# Editing a minibinder against a Lactobacillus cupin protein

The target was a cupin domain-containing protein from Lactobacillus delbrueckii, and the sequence used may represent just one domain of it. The binding site lay across several beta strands, with neighbouring loop and helix residues at its edges.

Target sequence: MPIAYEEIDNLARLPFKFFKRSNYAPKAPTHWHTGIEIDYLVSGEDFKVVIAGQTHHYNSGDIWAIDRSQIHAATGHKDRYYYVMGLIIDNNFLEKEVQYKFLCK

The starting design was a 72-residue minibinder that faced this site with two helices.

Starting sequence: MTKKERLKQLIRQLKLLEDYADQVKLMQKAMEKNNPENKEAGLKILSIASKIVSDKIKEVKSDIEEVLKELQ

All structures and binding effects described here were computed, and none was measured. A script made each candidate by editing the best design so far, called the template. Edited positions always belong to the binder.

## Q23K + E40Q + L46N

In the first helix, Q23 lay against target F18, K20 and M85 and hydrogen-bonded to the backbone of target G86. In the second, E40 had no steady partner and L46 touched target I38. Compared with the template, this candidate showed a large loss of predicted affinity. It could not be placed reliably on the target. Adding charge and polarity beside hydrophobic residues may have hurt, but no single edit could be blamed.

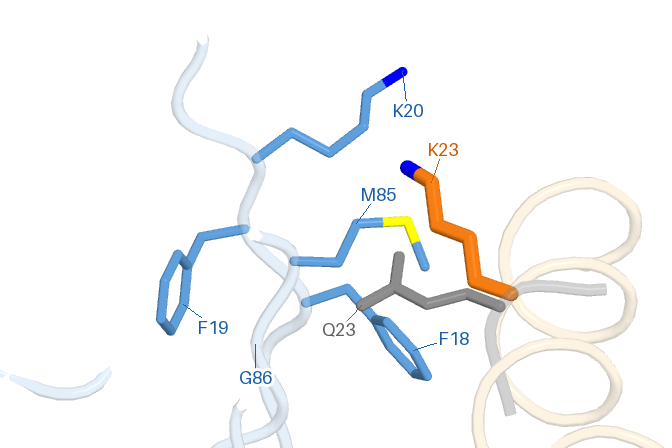
Q23K near target F18, K20, M85 and G86, with the old side chain in gray, the new one in orange and target residues in blue. Throughout, dashed lines are the polar contacts of just the one model drawn; the text goes by what most predictions agree on, which may be fewer bonds.

## D19N

D19, in the first helix, formed a salt bridge with target K20. The computed binding outlook for D19N was neutral. Asparagine hydrogen-bonded to the same lysine, which suggested that an uncharged polar partner was enough.

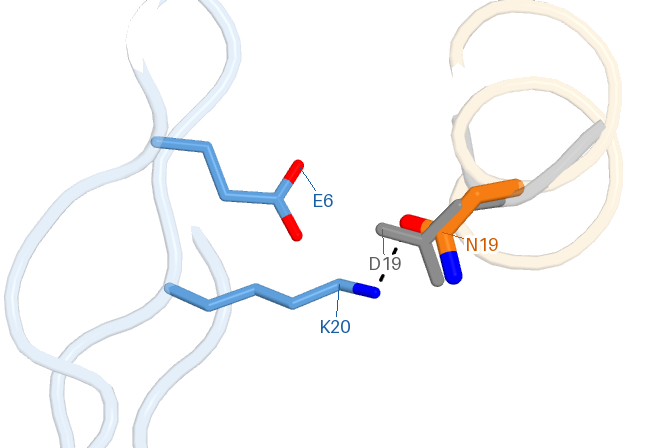
D19N with target E6 and K20.

## Y20R + A30G + I45Y

On the first helix, Y20 touched target L14 and F18, and A30 touched target Y40 and I63. On the second, I45 met target I36, I38 and I89. With these edits made, binding was predicted to be poorer.

The binder shifted. Its R20 met target I8 and F18 but sat near the like charge of target K20, G30 only grazed target I63, and Y45 exchanged target I38 for L94. Repulsion and looser packing were both plausible causes.

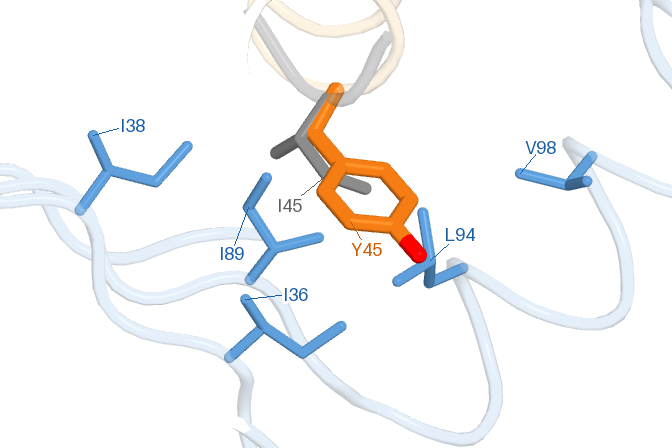
I45Y among target I36, I38, I89 and L94.

## L26I

L26, in the first helix, rested on target M85. The binder bearing L26I performed like the template in the predictions. Isoleucine kept that contact and added target Y40, so the position seemed to accept either hydrophobic shape.

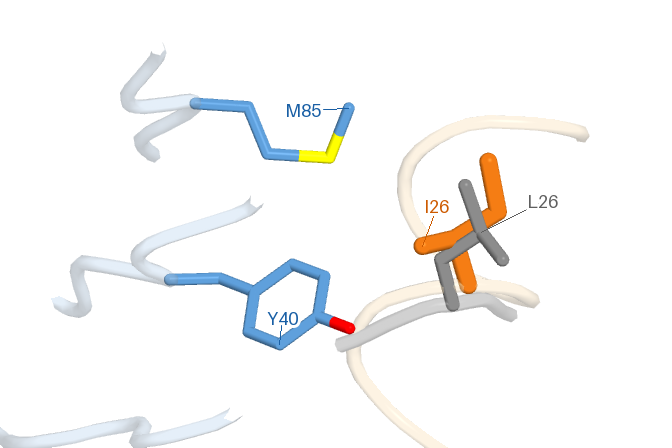
L26I beside target Y40 and M85.

## Q13E + A30M + V53Q

First-helix Q13 brushed target A12, A30 sat against target Y40 and I63, and second-helix V53 met target F16 and F18. The computed verdict on these edits was that they destabilized binding.

E13 made only glancing contacts, M30 traded target I63 for G61, and Q53 lost target F18. Binder Y20 also left target L14. A polar group beside aromatic rings or extra bulk at position 30 could have been responsible.

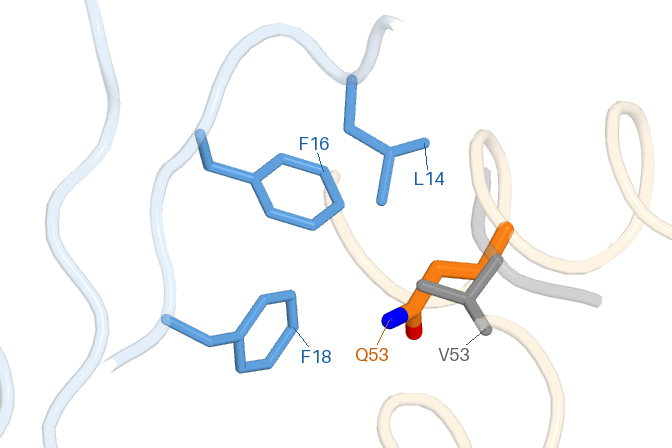
V53Q near target L14, F16 and F18.

## E37D

Next came E37D, at a loop position with no lasting target contact. It left predicted binding essentially unchanged. Aspartate found no partner either, as might be expected when a side chain outside the interface is shortened.

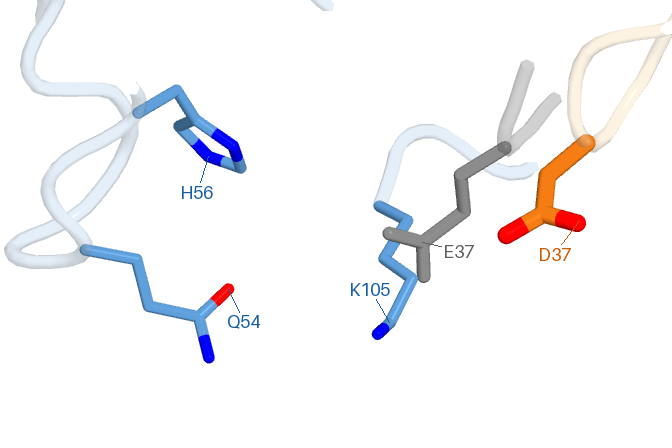
E37D with target Q54, H56 and K105.

## R12E + L16Q + A30I

Along the first helix, R12 had no steady contact, L16 skimmed target A12, and A30 touched target Y40 and I63. Relative to the template, the candidate lost predicted affinity.

E12 stayed free, Q16 met target L11, and I30 kept alanine's partners. Binder N38 gained hydrogen bonds to target A65 and Q70, but binder Q23, L26 and M27 lost their links to target G86, M85 and I38, respectively. The branched I30 may have nudged the helix away, though its effect was not isolated.

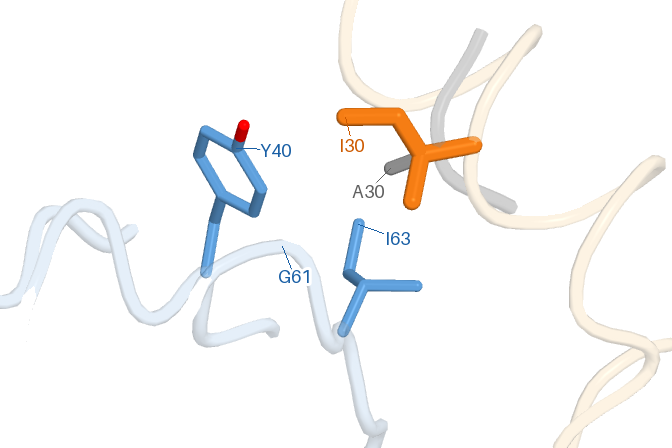
A30I with target Y40, G61 and I63.

## M27R + M31L + A49I

First-helix M27 lay on target I38 and Y40, and M31 on target I63. Second-helix A49 faced target F16. The modelled binding outlook for these edits was strongly negative.

R27 met target F18, I63 and M85 and hydrogen-bonded to the target G86 backbone, which binder Q23 released. L31 kept target I63, while I49 added target L87 and I89. A charge in hydrophobic surroundings, crowding at position 49, or both could explain the result.

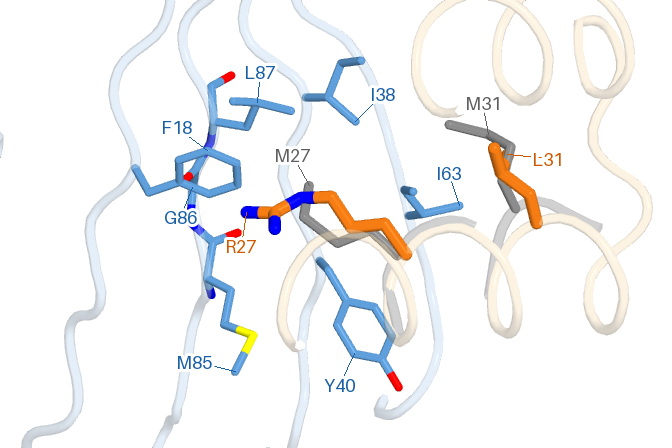
M27R + M31L among target F18, I38, Y40, I63 and G86.

## Q23N

This edit shortened the side chain that touched target F18, K20 and M85 and bonded to the backbone of G86. With Q23N in place, binding was expected to be poorer. Asparagine kept only target F18 and M85, and binder V24 and V53 both lost target F18. Because the amide group was unchanged, insufficient reach was the likely problem.

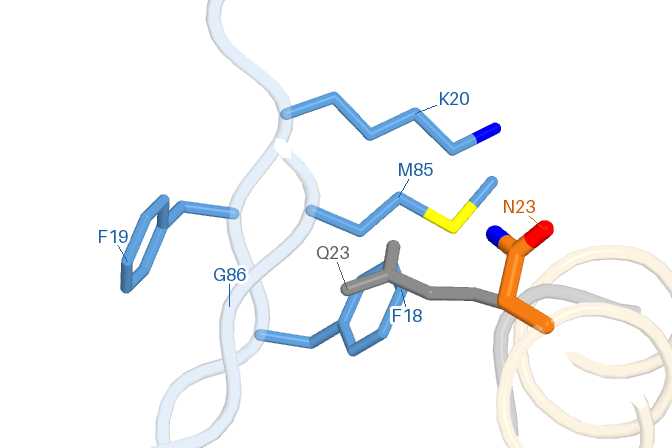
Q23N near target F18, K20, M85 and G86.

## G42K

G42, in the second helix, scarcely reached target I38. The binder bearing G42K matched the template in predicted binding. Lysine lay against target I38, W64 and F102, but the added contacts brought no evident benefit, perhaps because holding a flexible side chain still has its own cost.

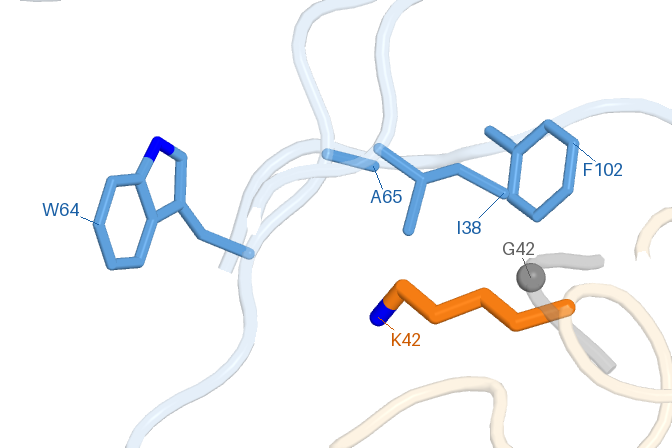
G42K with target I38, W64 and F102.

## L16V

L16, in the first helix, made only light contact with target A12. The computed verdict on L16V was that it stabilized binding, and this candidate replaced the starting design as the template.

Valine settled against L11 in a target loop. Glutamine had also reached that residue in an earlier, poorer combination, so the contact alone did not guarantee a gain. A compact hydrophobic side chain may simply have fitted the loop better.

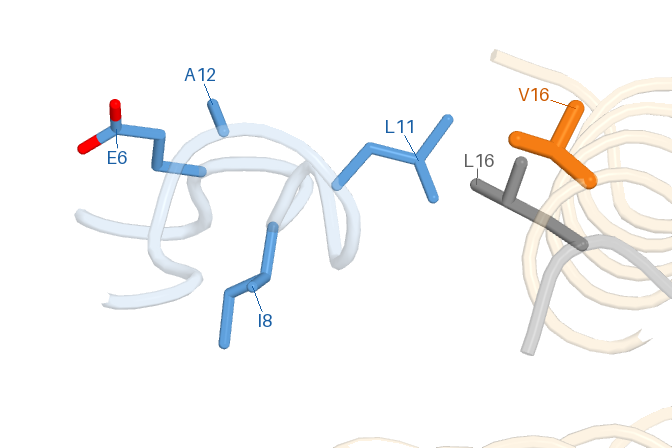
L16V near target I8, L11 and A12.

## Q23M + V24D + K56R

In the new template, Q23 touched target F18 and M85 and bonded to the G86 backbone. Its neighbour V24 met target F18, and second-helix K56 met target N10. Together, these edits improved predicted binding, and all three joined L16V in the template.

M23 lay along target F18, K20 and M85, D24 kept target F18, and R56 moved to target L14. Binder Y20 gained target F16 and K17, and binder M27 gained target F18, although binder I52 and V53 lost some contact. The backbone hydrogen bond was evidently dispensable in this combination. Methionine's reach and hydrophobicity may have compensated, but the credit belonged to the edits as a group.

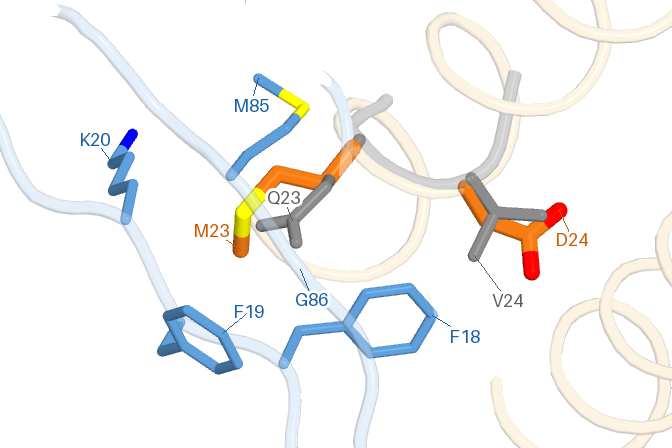
Q23M + V24D with target F18, K20 and M85.

## K51R

K51, on the second helix, had no regular target partner. Compared with the template, the K51R binder showed little change in predicted affinity. Arginine formed a salt bridge with target E97, and binder R12 formed another with target E7, while binder Y20 and R56 lost target K17 and L14, respectively. These changes may have cancelled out, and exposed salt bridges often add little.

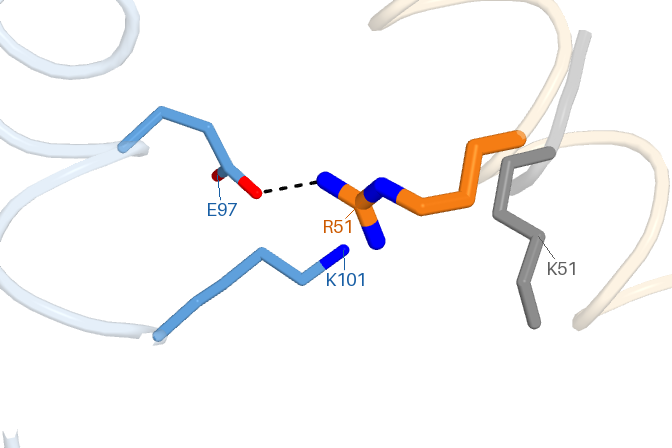
K51R near target E97 and K101.

## A49L

A49, in the second helix, now sat against both target F16 and F18. The predicted binding outlook for A49L was sharply negative. Leucine touched target F16 and I89, the binder shifted, and its Y20 lost target L14 and K17. As with the earlier isoleucine, a larger side chain probably did not fit where the helix came close to the target.

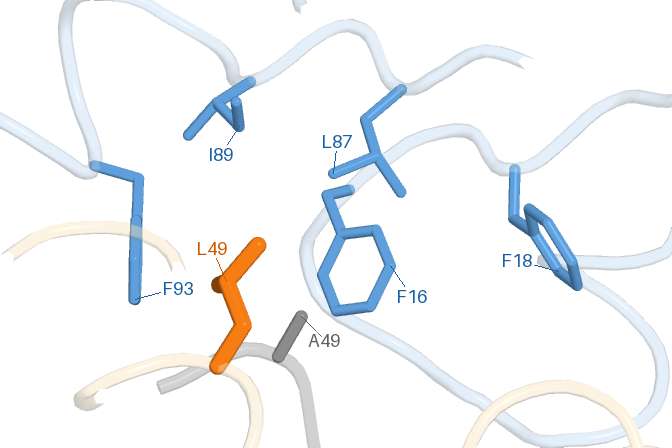
A49L among target F16, F18, L87 and I89.

## I11K

I11, in the first helix, made no sustained contact with the target. With I11K made, binding was expected to be comparable. Binder R56 lost target L14, but the lysine itself stayed outside the interface, which probably explained the tolerance.

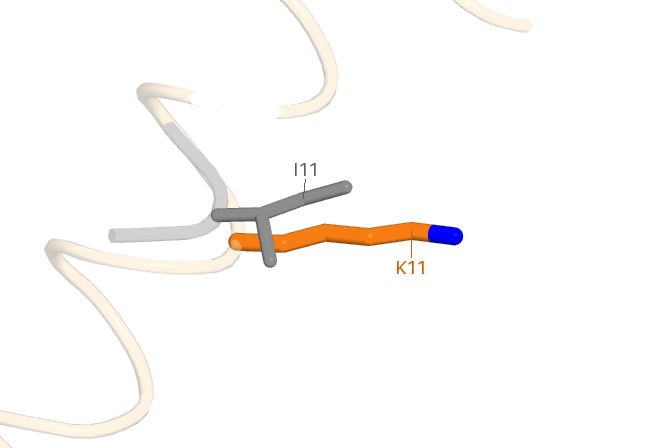
I11K, with no target residue near enough to be drawn.

## N38G

Loop residue N38 just brushed target A65. The binder bearing N38G was predicted to perform like the template. Glycine made no steady contact, suggesting that the original touch had contributed little.

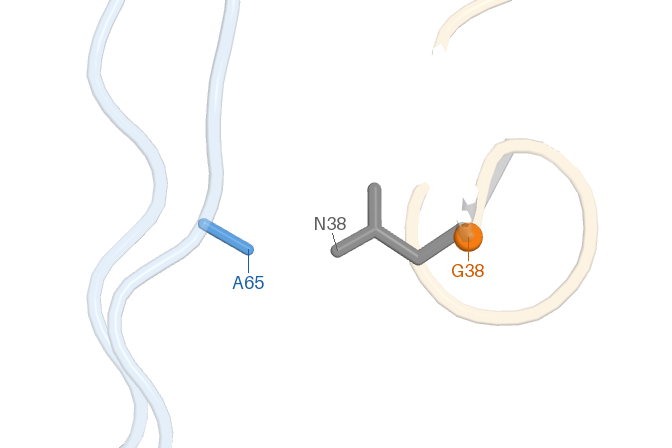
N38G beside target A65.

## Y20H

Y20 spread from the first helix across target L14, F16, K17 and F18. The computed verdict on Y20H was that it strongly destabilized binding. Histidine kept only target F16 and F18, the binder moved, and its D24 and M27 both lost target F18. The smaller, more polar ring apparently could not fill tyrosine's place.

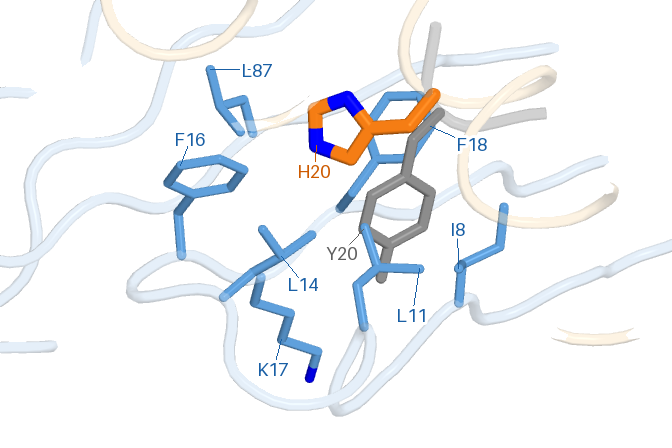
Y20H with target L14, F16, K17 and F18.

## Y20F + M27F + A30E

These edits ran along the first helix. Y20 covered target L14, F16, K17 and F18; M27 touched target F18, I38, Y40, M85 and G86; and A30 met target Y40 and I63. The combination greatly worsened predicted binding.

F20 kept only target L14 and F18, F27 lost target I38, and E30 hydrogen-bonded to target Y40 but lost I63. Binder D19 also lost its salt bridge. The new hydrogen bond seemingly could not offset a poorer hydrophobic fit.

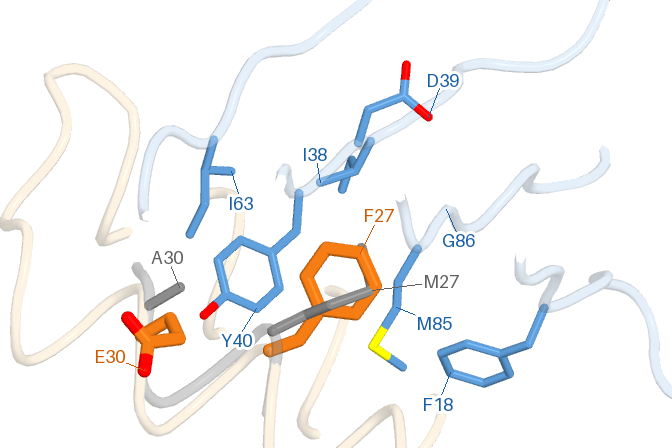
M27F + A30E among target F18, I38, Y40, I63 and M85.

## D19E + M27F + I48T

D19 paired with target K20, M27 sat among target F18, I38, Y40, M85 and G86, and second-helix I48 touched target F93 and E97. Against the template, this candidate showed a loss of predicted affinity.

E19 gave up the salt bridge and only grazed target A4. F27 exchanged target F18 for D39, and T48 kept only target F93. Any of these changes could have contributed.

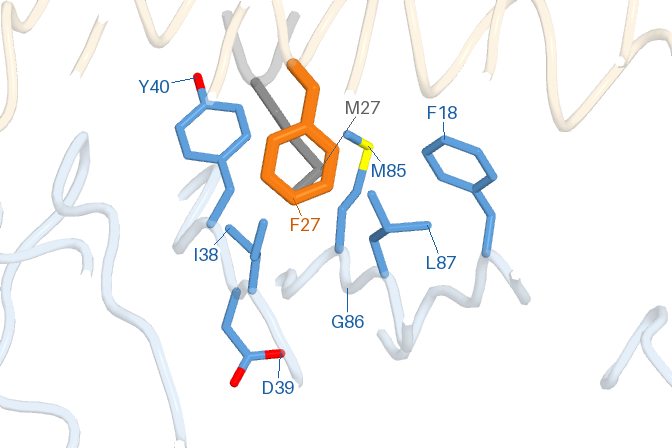
M27F with target F18, I38, D39, Y40 and M85.

## The resulting design

The best design carried L16V + Q23M + V24D + K56R. It was predicted to bind far better than the starting design, and its interface was modelled with confidence.

Final sequence: MTKKERLKQLIRQLKVLEDYADMDKLMQKAMEKNNPENKEAGLKILSIASKIVSDRIKEVKSDIEEVLKELQ

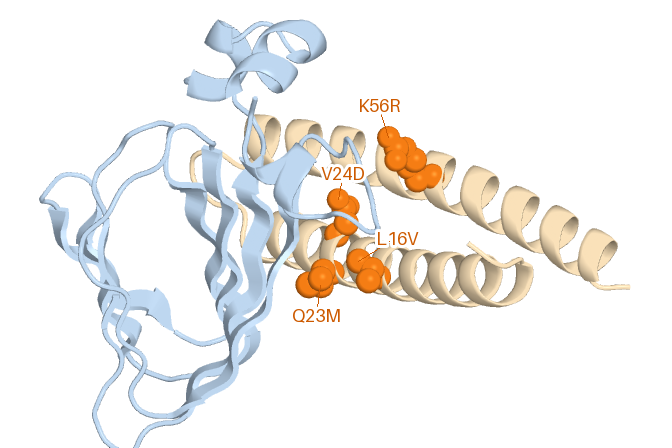
The whole final complex, with the target in pale blue, the binder in pale orange and the side chains changed from the start as orange spheres.

## What this target wants from a binder

The predictions favored close hydrophobic coverage of target F16, F18, I38, Y40, I63 and M85. On the binder's first helix, that meant a large aromatic tyrosine at position 20, a long uncharged side chain at 23, and a compact valine at 16 against target L11. Flexible M27 and small A30 also looked worth keeping, although their replacements were only tried in combinations. Binder D24 and R56 were favored alongside M23, with their separate contributions unknown.

On the second helix, the favored design kept a small alanine at 49 against target F16 and F18. Around it, hydrophobic binder residues I45, I48, I52 and V53 covered a patch that included target F16, I38, I89 and F93.

The predictions argued against shortening binder position 23, shrinking the ring at 20 or enlarging 49. More tentatively, they disfavored charges at 20, 23, 27 and 30 and polar replacements on the second helix's hydrophobic face. D19N, L26I and the single edits at 11, 37, 38, 42 and 51 were tolerated, but extra contacts at the rim did not by themselves improve predicted binding.